The target is an archaeal nascent polypeptide-associated complex protein, or possibly one domain of it: MFPLSPRELRRQLRRLGISMNELSGVKSVVIDLGTEEIIITNPQVIVISGPGQQKIYQIVGTESKVPKEGVSEVKESITKVEFSEDDIKFVMEQGGVDRVTAIQALKEAGGDIAKALLIIEERKLGRS

The starting binder is a nanobody (VHH): EVQLVESGGGLVQAGGSLRLSCVASGINIENMVLAWYRQPPGNERDWVATIVFSQAMYADSVKGRFTVSRDNAKNTLYLQMNSLEPEDTATYYCWDVVFDIWGQGTLVTVSS

Backbone model:
């Protein structure tokens, strides 16, 4: 059919076996890069498929890039964004906690050493 | 946000060639479903070409003269127009079929 309106073009693509369907109910998309993850919350996801083709997922949304827990090699990126190995040691020493607890407190504090120490202090007091 | 910006239009003599570009931002153009439309002066938009995966489809009026392609490294869709005719005079639009997004258009004028 010629000329093809946008609506008619979509119909012709469907007749050729090319589908473009929104994947509803998607809460998040996680892209695991090994040392870090890209997290896209409440994304719009469109699945495109066709004969002889692998499915293609198009994702639109706001991303967050976060370090994976326990990956120390991304320390420089984490330090640039949140906290360094020296920050962890300082919190361990001043807060009297192990490495895992210090890291957890720094994550909750957004890399702010003073806030991390306050979180640790509250945890000790709130164990009542 | 997804945006499409066309460029490369201009004045060309019949029989000439011109390459239009459509630069995408906010989304990767690789494997998008994209189309070229054109609007002749005083007329409705007409379909020109569609690219889906590796396949291209063309309106009968442009088959053999126009070629659609994409450059994933530049995130750009191209329309190579050869053997241009005065009837090809129009504003050319790039359209993202999936997200229903249009560019602002680029004017092509083919003189006799």
């Amino acid at each position: 059919m010629f000329p093809l309106s946008p609506r008619e073009l979509r119909r012709q693509l469907r007749r050729l076996g090319i589908s473009m369907n929104e994947l509803s109910g998607v809460k998040s998309v996680v892209i695991d890069l090994g040392t870090e993850e890209i997290i896209i919350t409440n994304p719009q996801v469109i699945v495109i498929s066709g004969p002889g083709q692998q499915k293609i997922y198009q994702i639109v949304g706001t991303e967050s890039k976060v370090p994976k827990e326990g990956v120390s090699e991304v320390k420089e990126s984490i330090t640039k964004v949140e906290f360094s190995e020296d920050d962890i040691k300082f919190v361990m020493e001043q807060g009297g906690v192990d490495r895992v607890t210090a890291i957890q407190a720094l994550k909750e504090a957004g890399g702010d050493i003073a806030k991390a120490l306050l979180i640790i202090e509250e945890r000790k007091l709130g164990r009542s | 946000e997804v945006q499409l910006v066309e460029s490369g239009g201009g004045l060309v003599q019949a029989g000439g060639s011109l390459r239009l570009s459509c630069v995408a931002s906010g989304i990767n153009i690789e494997n998008m479903v994209l189309a070229w439309y054109r609007q002749p002066p005083g007329n409705e938009r007409d379909w020109v070409a569609t690219i889906v995966f590796s396949q291209a489809m063309y309106a009968d009026s442009v088959k053999g003269r126009f070629t659609v392609s994409r450059d994933n490294a530049k995130n750009t869709l191209y329309l190579q127009m050869n053997s241009l005719e005065p009837e090809d005079t129009a504003t050319y639009y790039c359209w993202d079929v999936v997200f229903d997004i249009w560019g602002q258009g680029t004017l092509v004028t083919v003189s006799s």

The site is largely hydrophobic. The target contributes Pro6, Leu9, Arg10, Leu13 and Leu16 from helices, Met20, Gln44, Ile46, Ile48, Ser49, Ile56, Gln58 and Val60 from strands, and Met1, Pro3, Leu4, Ser5, Ile18, Gly50 and Gln53 from loops. The nanobody's framework meets the target's N-terminal stretch, while its CDR loops reach across the helical and strand surfaces. Residues are numbered sequentially along each chain, not by an antibody scheme.

Nothing here has been measured: every structure and outcome is a computed prediction. Each step makes one or more substitutions in the parent, the best binder so far, and is judged against it.

Q: What does p.Phe53Gly do in CDR2?

A: It is predicted to impair binding. Phe53 lies against target Ile48, Ser49, Gly50, Gln53 and Ile56, whereas the glycine variant cannot be placed reliably on the target. Removing the ring probably leaves this patch uncovered and makes the loop more flexible. The parent stays.

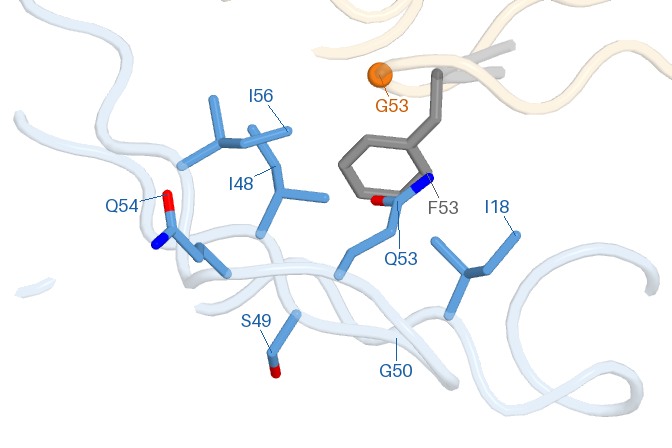
The substitution p.Phe53Gly near target Ile48, Ser49, Gly50, Gln53 and Ile56, with the old side chain gray, the new one orange and target residues blue. The close-ups each come from a single predicted structure, whose polar contacts are dashed; only those that persist from model to model count as bonds in the text.

Q: How does p.Asn31Gly fare in CDR1?

A: The score is essentially unchanged, and the parent is kept. Asn31 rests on target Ile56, while glycine only grazes Ile48, Ile56 and Gln58. A polar amide against a hydrocarbon side chain seems to contribute little.

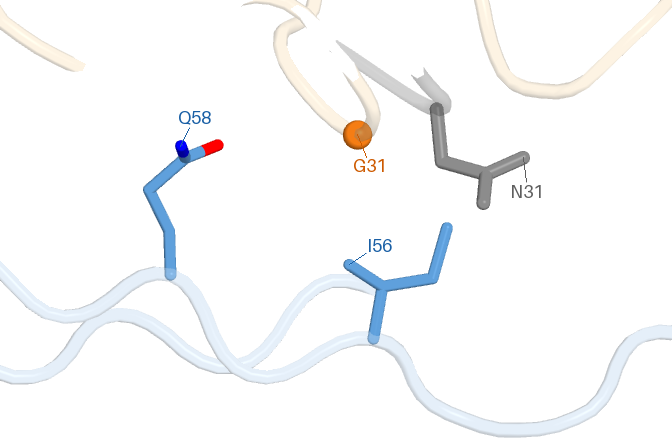
Position 31 with p.Asn31Gly, beside target Ile56 and Gln58.

Q: What follows from reversing a CDR1 charge with p.Glu30Arg?

A: No real change is predicted, so it is not adopted. Glu30 brushes target Gln58, and arginine finds no lasting partner. The position probably faces mostly solvent, where either charge is comfortable.

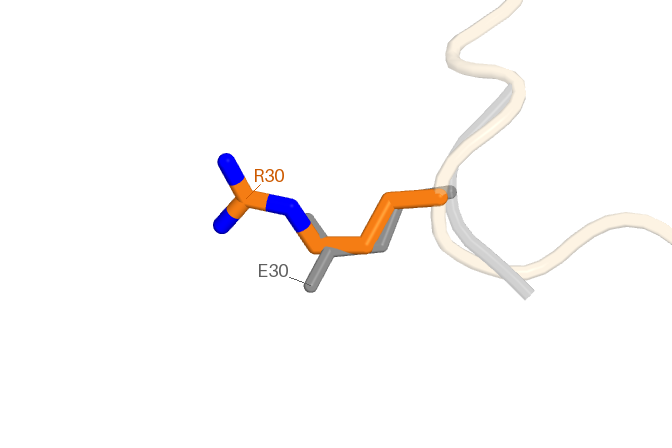
The substitution p.Glu30Arg, with no target residue near enough to draw.

Q: What happens when CDR1 and CDR2 change together in p.Asn31Phe/p.Phe53Glu?

A: A large predicted loss follows, and the parent stands. Asn31 and Phe53 both contact target Ile56, with Phe53 also covering Ile48 and its neighbours, but the variant has no dependable binding mode. Glutamate may be costly to bury there, and a ring at 31 may crowd the interface. This step cannot separate the two.

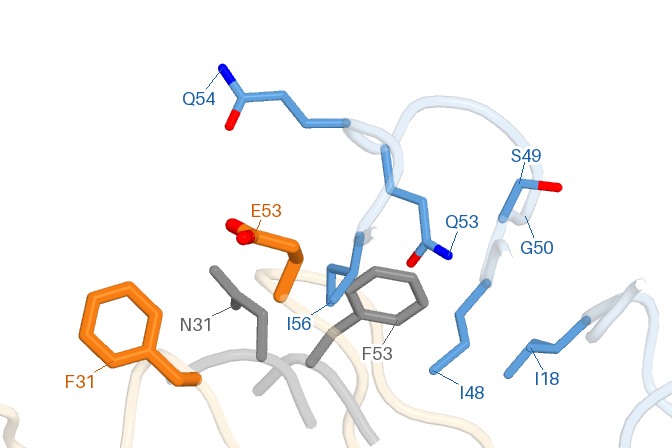
The pair p.Asn31Phe/p.Phe53Glu around target Ile48, Gln53 and Ile56.

Q: What is the effect of p.Val33Ile/p.Phe53Gly?

A: The pair is predicted to destabilize the complex severely and is dropped. Val33 in CDR1 sits on target Met20 and Ile48, adjoining the patch under Phe53. The variant's placement is uncertain, so its contacts cannot be read. Isoleucine's extra carbon evidently does not make up for the missing ring.

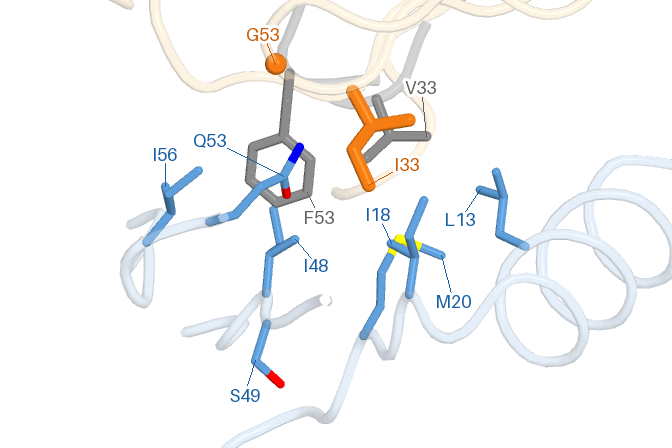
The pair p.Val33Ile/p.Phe53Gly with target Met20, Ile48 and Ile56.

Q: And with an amide at 53, in p.Val33Ile/p.Phe53Asn?

A: This variant is far inferior by the score, leaving the parent in place. Where Val33 and Phe53 share target Ile48, the new pair yields no trustworthy arrangement. Asparagine is smaller and more polar than phenylalanine, so it plausibly covers the patch poorly, though it is not tested alone.

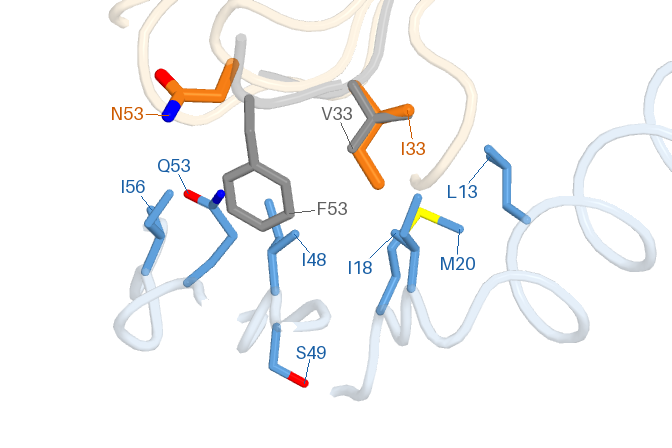
The p.Val33Ile/p.Phe53Asn variant laid onto the parent's pose, near target Met20, Ile48 and Ile56.

Q: How does CDR3 respond to p.Val98Leu/p.Phe99Met?

A: The result is a predicted loss, and neither substitution is kept. Val98 contacts target Met20, Ile46 and Ile48, and Phe99 spans Gln44, Ile46, Gln58 and Val60. The variant does not settle convincingly on the target. Both replacements are hydrophobic, so shape is the likelier problem: leucine may be too long, or flexible methionine may replace a flat ring poorly.

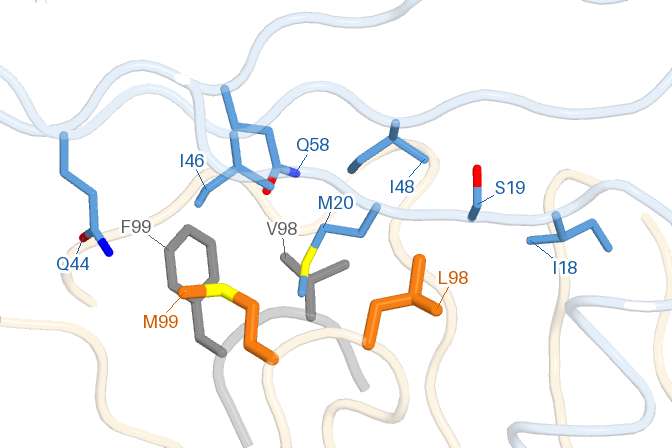
The pair p.Val98Leu/p.Phe99Met facing target Met20, Gln44, Ile46, Ile48 and Gln58.

Q: What does p.Val98Ala do on its own?

A: It is predicted to improve binding and becomes the parent. Alanine keeps the contact with target Met20 but gives up valine's close contacts with Ile46 and Ile48. Lost contacts do not explain a gain. One possibility is that space is tight here, and a smaller, unbranched residue lets CDR3 sit more easily.

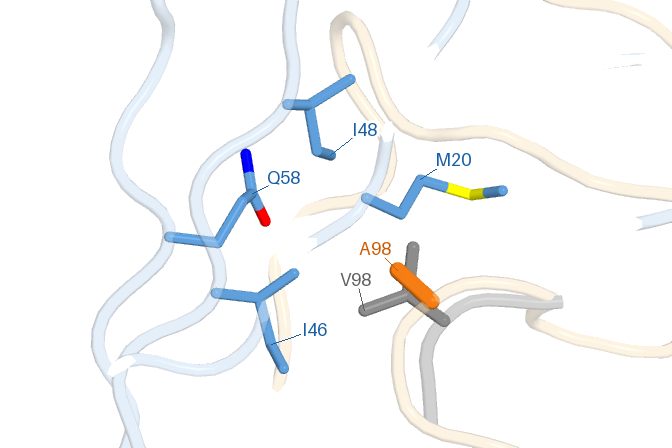
Position 98 with p.Val98Ala, beside target Met20, Ile46 and Ile48.

Q: What comes of p.Asn28Val in CDR1?

A: It ties with the parent by the score and is not taken forward. Asn28 only skims target Gln58, while Val28 forms a backbone hydrogen bond to it. Such a bond depends on where the loop lies rather than on a particular side chain, and here it brings no clear benefit.

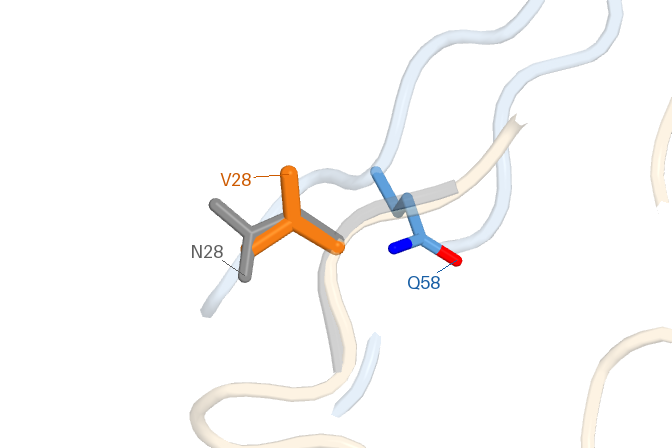
The substitution p.Asn28Val next to target Gln58.

Q: How is p.Val97Asp received in CDR3?

A: It is predicted to impair binding sharply, so the parent stays. Val97 makes a backbone hydrogen bond to target Arg10 and lies against Arg10 and Met20. With aspartate, no reliable complex emerges. A nearby arginine might suggest a salt bridge, but valine probably uses the hydrocarbon part of Arg10, in a nonpolar space that disfavors a carboxylate.

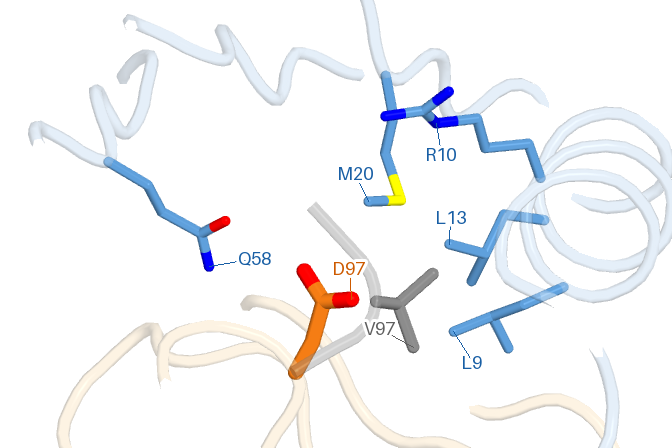
Position 97 with p.Val97Asp, among target Leu9, Arg10, Leu13 and Met20.

Q: What about p.Phe53Gly/p.Asp100Leu, in CDR2 and CDR3?

A: The predicted loss is large, and both substitutions are discarded. In the parent, Phe53 covers the patch around target Ile48 and Ile56, and Asp100 lightly touches Arg10. The variant's position on the target is unresolved. Glycine at 53 is already known to be unfavorable by the score, and removing a negative charge near Arg10 may add to the cost.

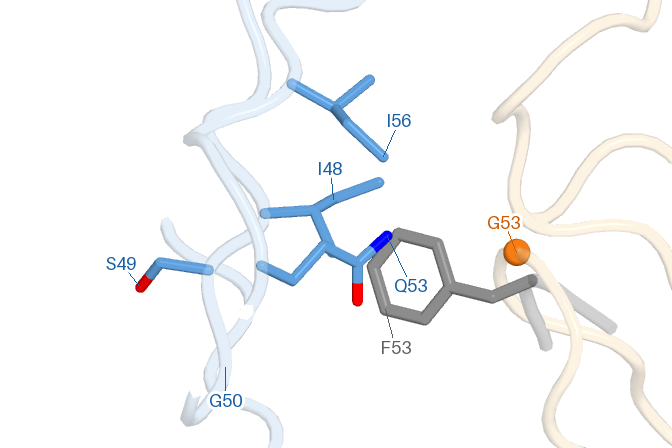
The p.Phe53Gly substitution of this step, with target Ile48, Ser49, Gly50, Gln53 and Ile56.

Q: Does p.Val52Leu make a difference in CDR2?

A: Predicted binding stays about level, and the parent is retained. Leucine contacts target Ile18 just as valine does, while binder Phe53 loses its contact with target Ser49. Either aliphatic residue seems adequate here.

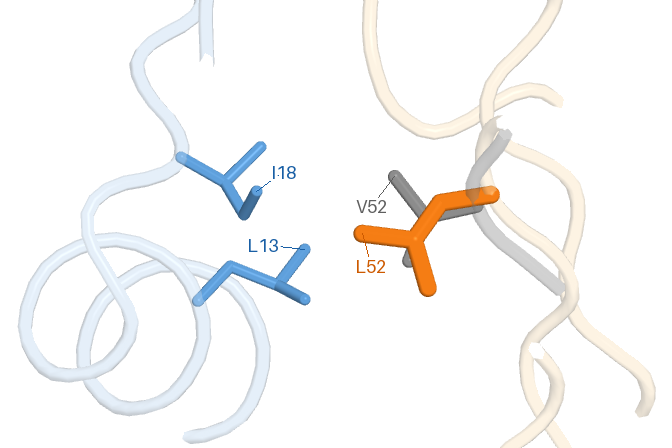
The substitution p.Val52Leu near target Leu13 and Ile18.

Q: What does p.Ala35Glu do at the end of CDR1?

A: It is predicted to destabilize the complex greatly and is set aside. Ala35 makes only glancing contact with target Leu9, yet the glutamate variant has no credible docked position. A light contact need not mean spare room: a longer, charged side chain would probably be forced into the hydrophobic surroundings of Leu9.

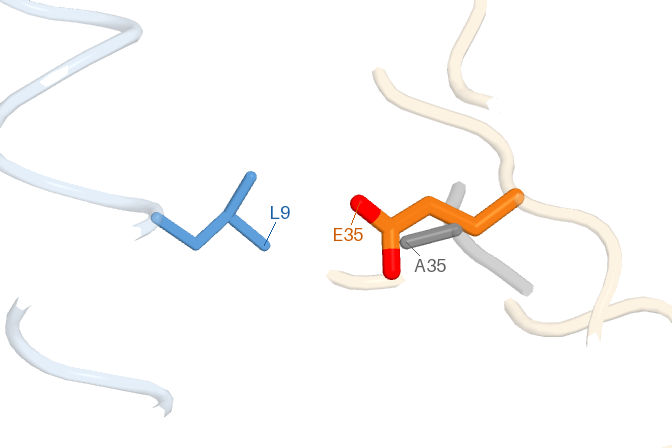
Position 35 with p.Ala35Glu, facing target Leu9.

Q: How does p.Ile27Thr, also in CDR1, compare?

A: The score hardly moves, so the parent continues. Ile27 grazes target Gln58 and Val60, and threonine holds no steady contact, while binder Phe53 picks up target Ile18. The hydrophobic contact at 27 appears marginal.

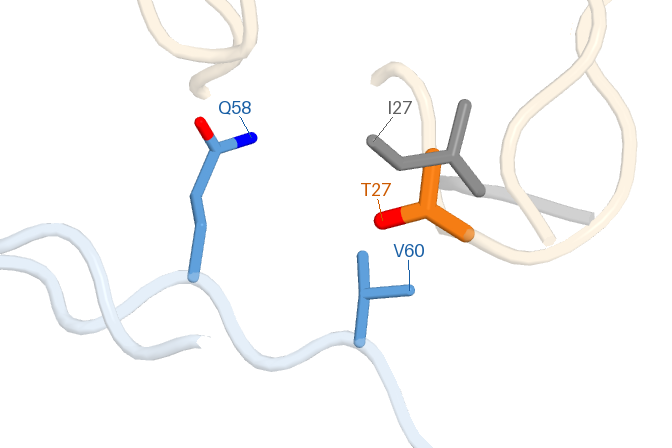
The substitution p.Ile27Thr beside target Gln58 and Val60.

Q: What happens when p.Thr50Ser removes a methyl group from CDR2?

A: The prediction is neutral, and the substitution is not kept. Thr50 brushes target Leu9 and Leu13, whereas serine brushes only Leu9. The methyl apparently adds little.

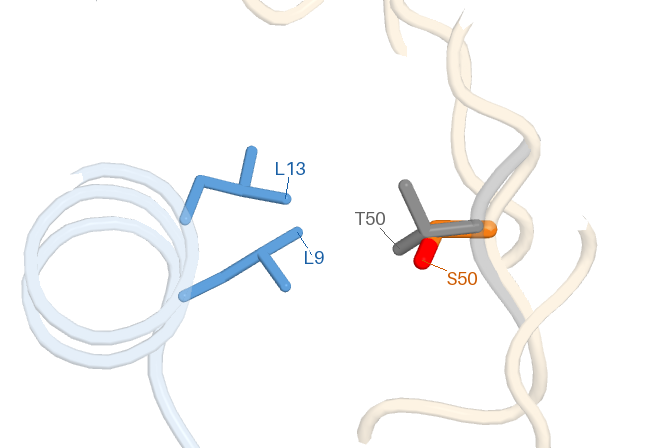
Position 50 with p.Thr50Ser, near target Leu9 and Leu13.

Q: What if CDR3 is trimmed further by p.Ala98Gly?

A: Neither gain nor loss is predicted, and alanine stays. Its contact with target Met20 gives way to faint contacts with Arg10, Met20 and Ile46. This fits the idea that position 98 benefits mainly from being small, with alanine already small enough.

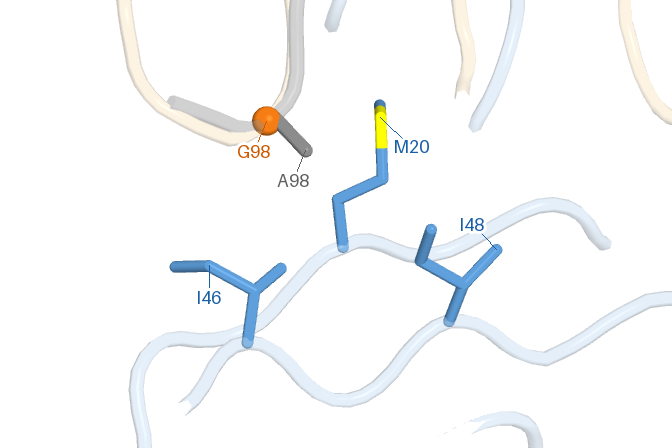
The substitution p.Ala98Gly with target Met20, Ile46 and Ile48.

Q: What is the outcome of p.Met32Ala in CDR1?

A: It is superior by the score and becomes the new parent. Met32 leans on target Gln58 in the outgoing parent, while alanine scarcely reaches it, and binder Phe53 gains a contact with target Ile18. Removing the long side chain may let the loops settle better. The Ile18 contact is a doubtful explanation, since it also appears with the neutral p.Ile27Thr.

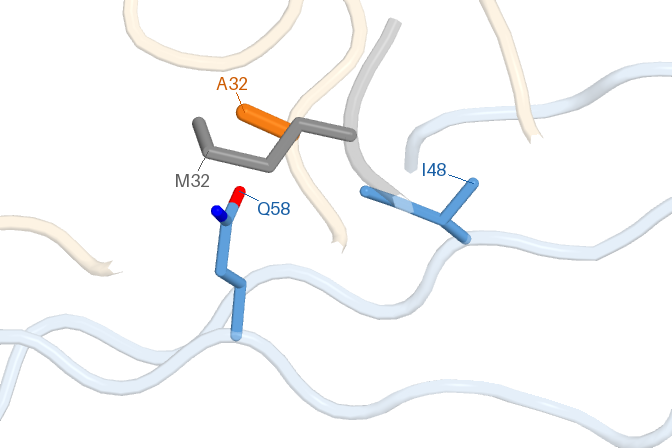
Position 32 with p.Met32Ala, beside target Ile48 and Gln58.

Q: How does p.Val33Ile behave by itself?

A: Predicted binding is much the same, so valine is retained. Isoleucine keeps the contacts with target Met20 and Ile48, and binder Phe53 loses target Ser49. Although the parent has since changed, this suggests that the earlier losses in pairs containing p.Val33Ile stem mainly from replacing Phe53.

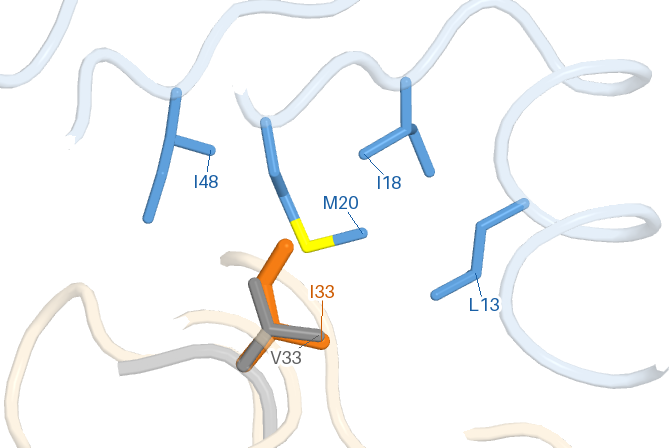
The substitution p.Val33Ile among target Leu13, Ile18, Met20 and Ile48.

Q: What does combining p.Asn28Val/p.Asn31Gly do in CDR1?

A: The pair is predicted to stabilize the complex and is carried forward. In this parent Asn28 already makes the backbone hydrogen bond to target Gln58, and valine preserves it. Gly31 trades asparagine's contact with Ile56 for light touches on Ile48, Ile56 and Gln58, while binder Phe53 loses target Ile18. These contacts do not account for the gain. Each substitution is neutral alone on an earlier parent, so the benefit may need both, or depend on Ala32.

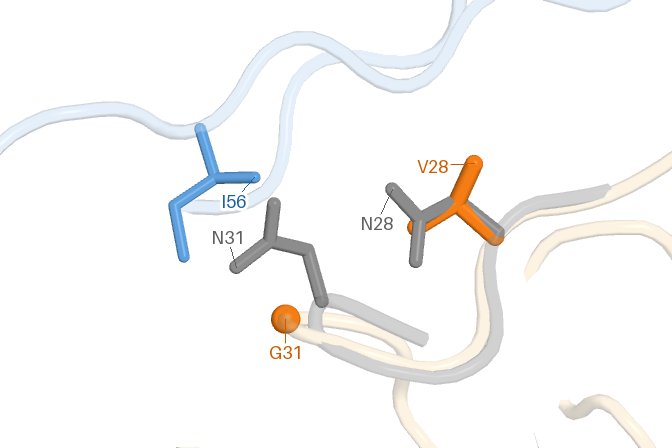
The pair p.Asn28Val/p.Asn31Gly with target Ile56.

The best design overall carries p.Asn28Val/p.Asn31Gly/p.Met32Ala/p.Val98Ala. It is far superior to the starting nanobody by the score, and its interface is predicted with confidence.

Its sequence is: EVQLVESGGGLVQAGGSLRLSCVASGIVIEGAVLAWYRQPPGNERDWVATIVFSQAMYADSVKGRFTVSRDNAKNTLYLQMNSLEPEDTATYYCWDVAFDIWGQGTLVTVSS

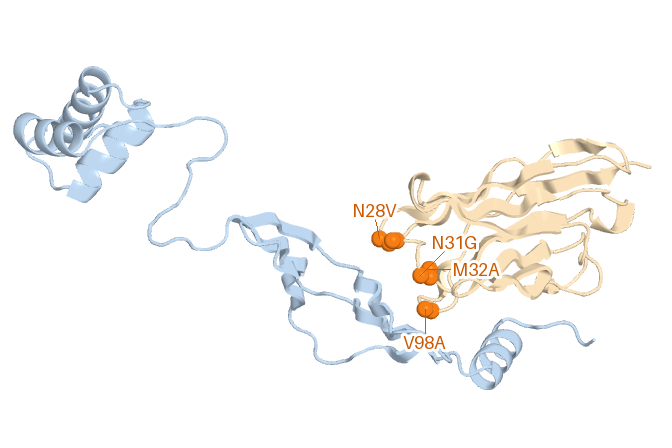
The whole final complex, with the target pale blue, the binder pale orange and side chains that differ from the start as orange spheres.

For this target, the predictions favor a binder that covers the hydrophobic surface with well-fitted nonpolar side chains. They support an aromatic ring at binder position 53, over target Ile48, Ser49, Gly50, Gln53 and Ile56, and valine at 97, against Arg10 and Met20 with its backbone bonded to Arg10. Binder Phe99 covers target Gln44, Ile46, Gln58 and Val60, though it is never changed alone. Valine or isoleucine suits position 33, over target Met20 and Ile48, and valine or leucine suits 52, over Ile18.

Binder Tyr37, Trp47, Trp95 and Trp102 together enclose target Leu4, Ser5, Pro6 and Leu9, with Tyr37 hydrogen-bonding to the backbone of Leu4 and Ser5. Binder Met57, Val2 and Asp60 meet target Leu16, Val60 and Met1, respectively. These residues are never varied, so their value is inferred from contacts alone.

Elsewhere the predictions favor less bulk: alanine or glycine at binder position 98, alanine at 32, and glycine at 31 together with valine at 28, whose backbone bonds to target Gln58. The substitutions tried at 27, 30 and 50 matter little. The changes to avoid are removing the ring at 53, placing acidic residues at 35 or 97, and probably enlarging 98.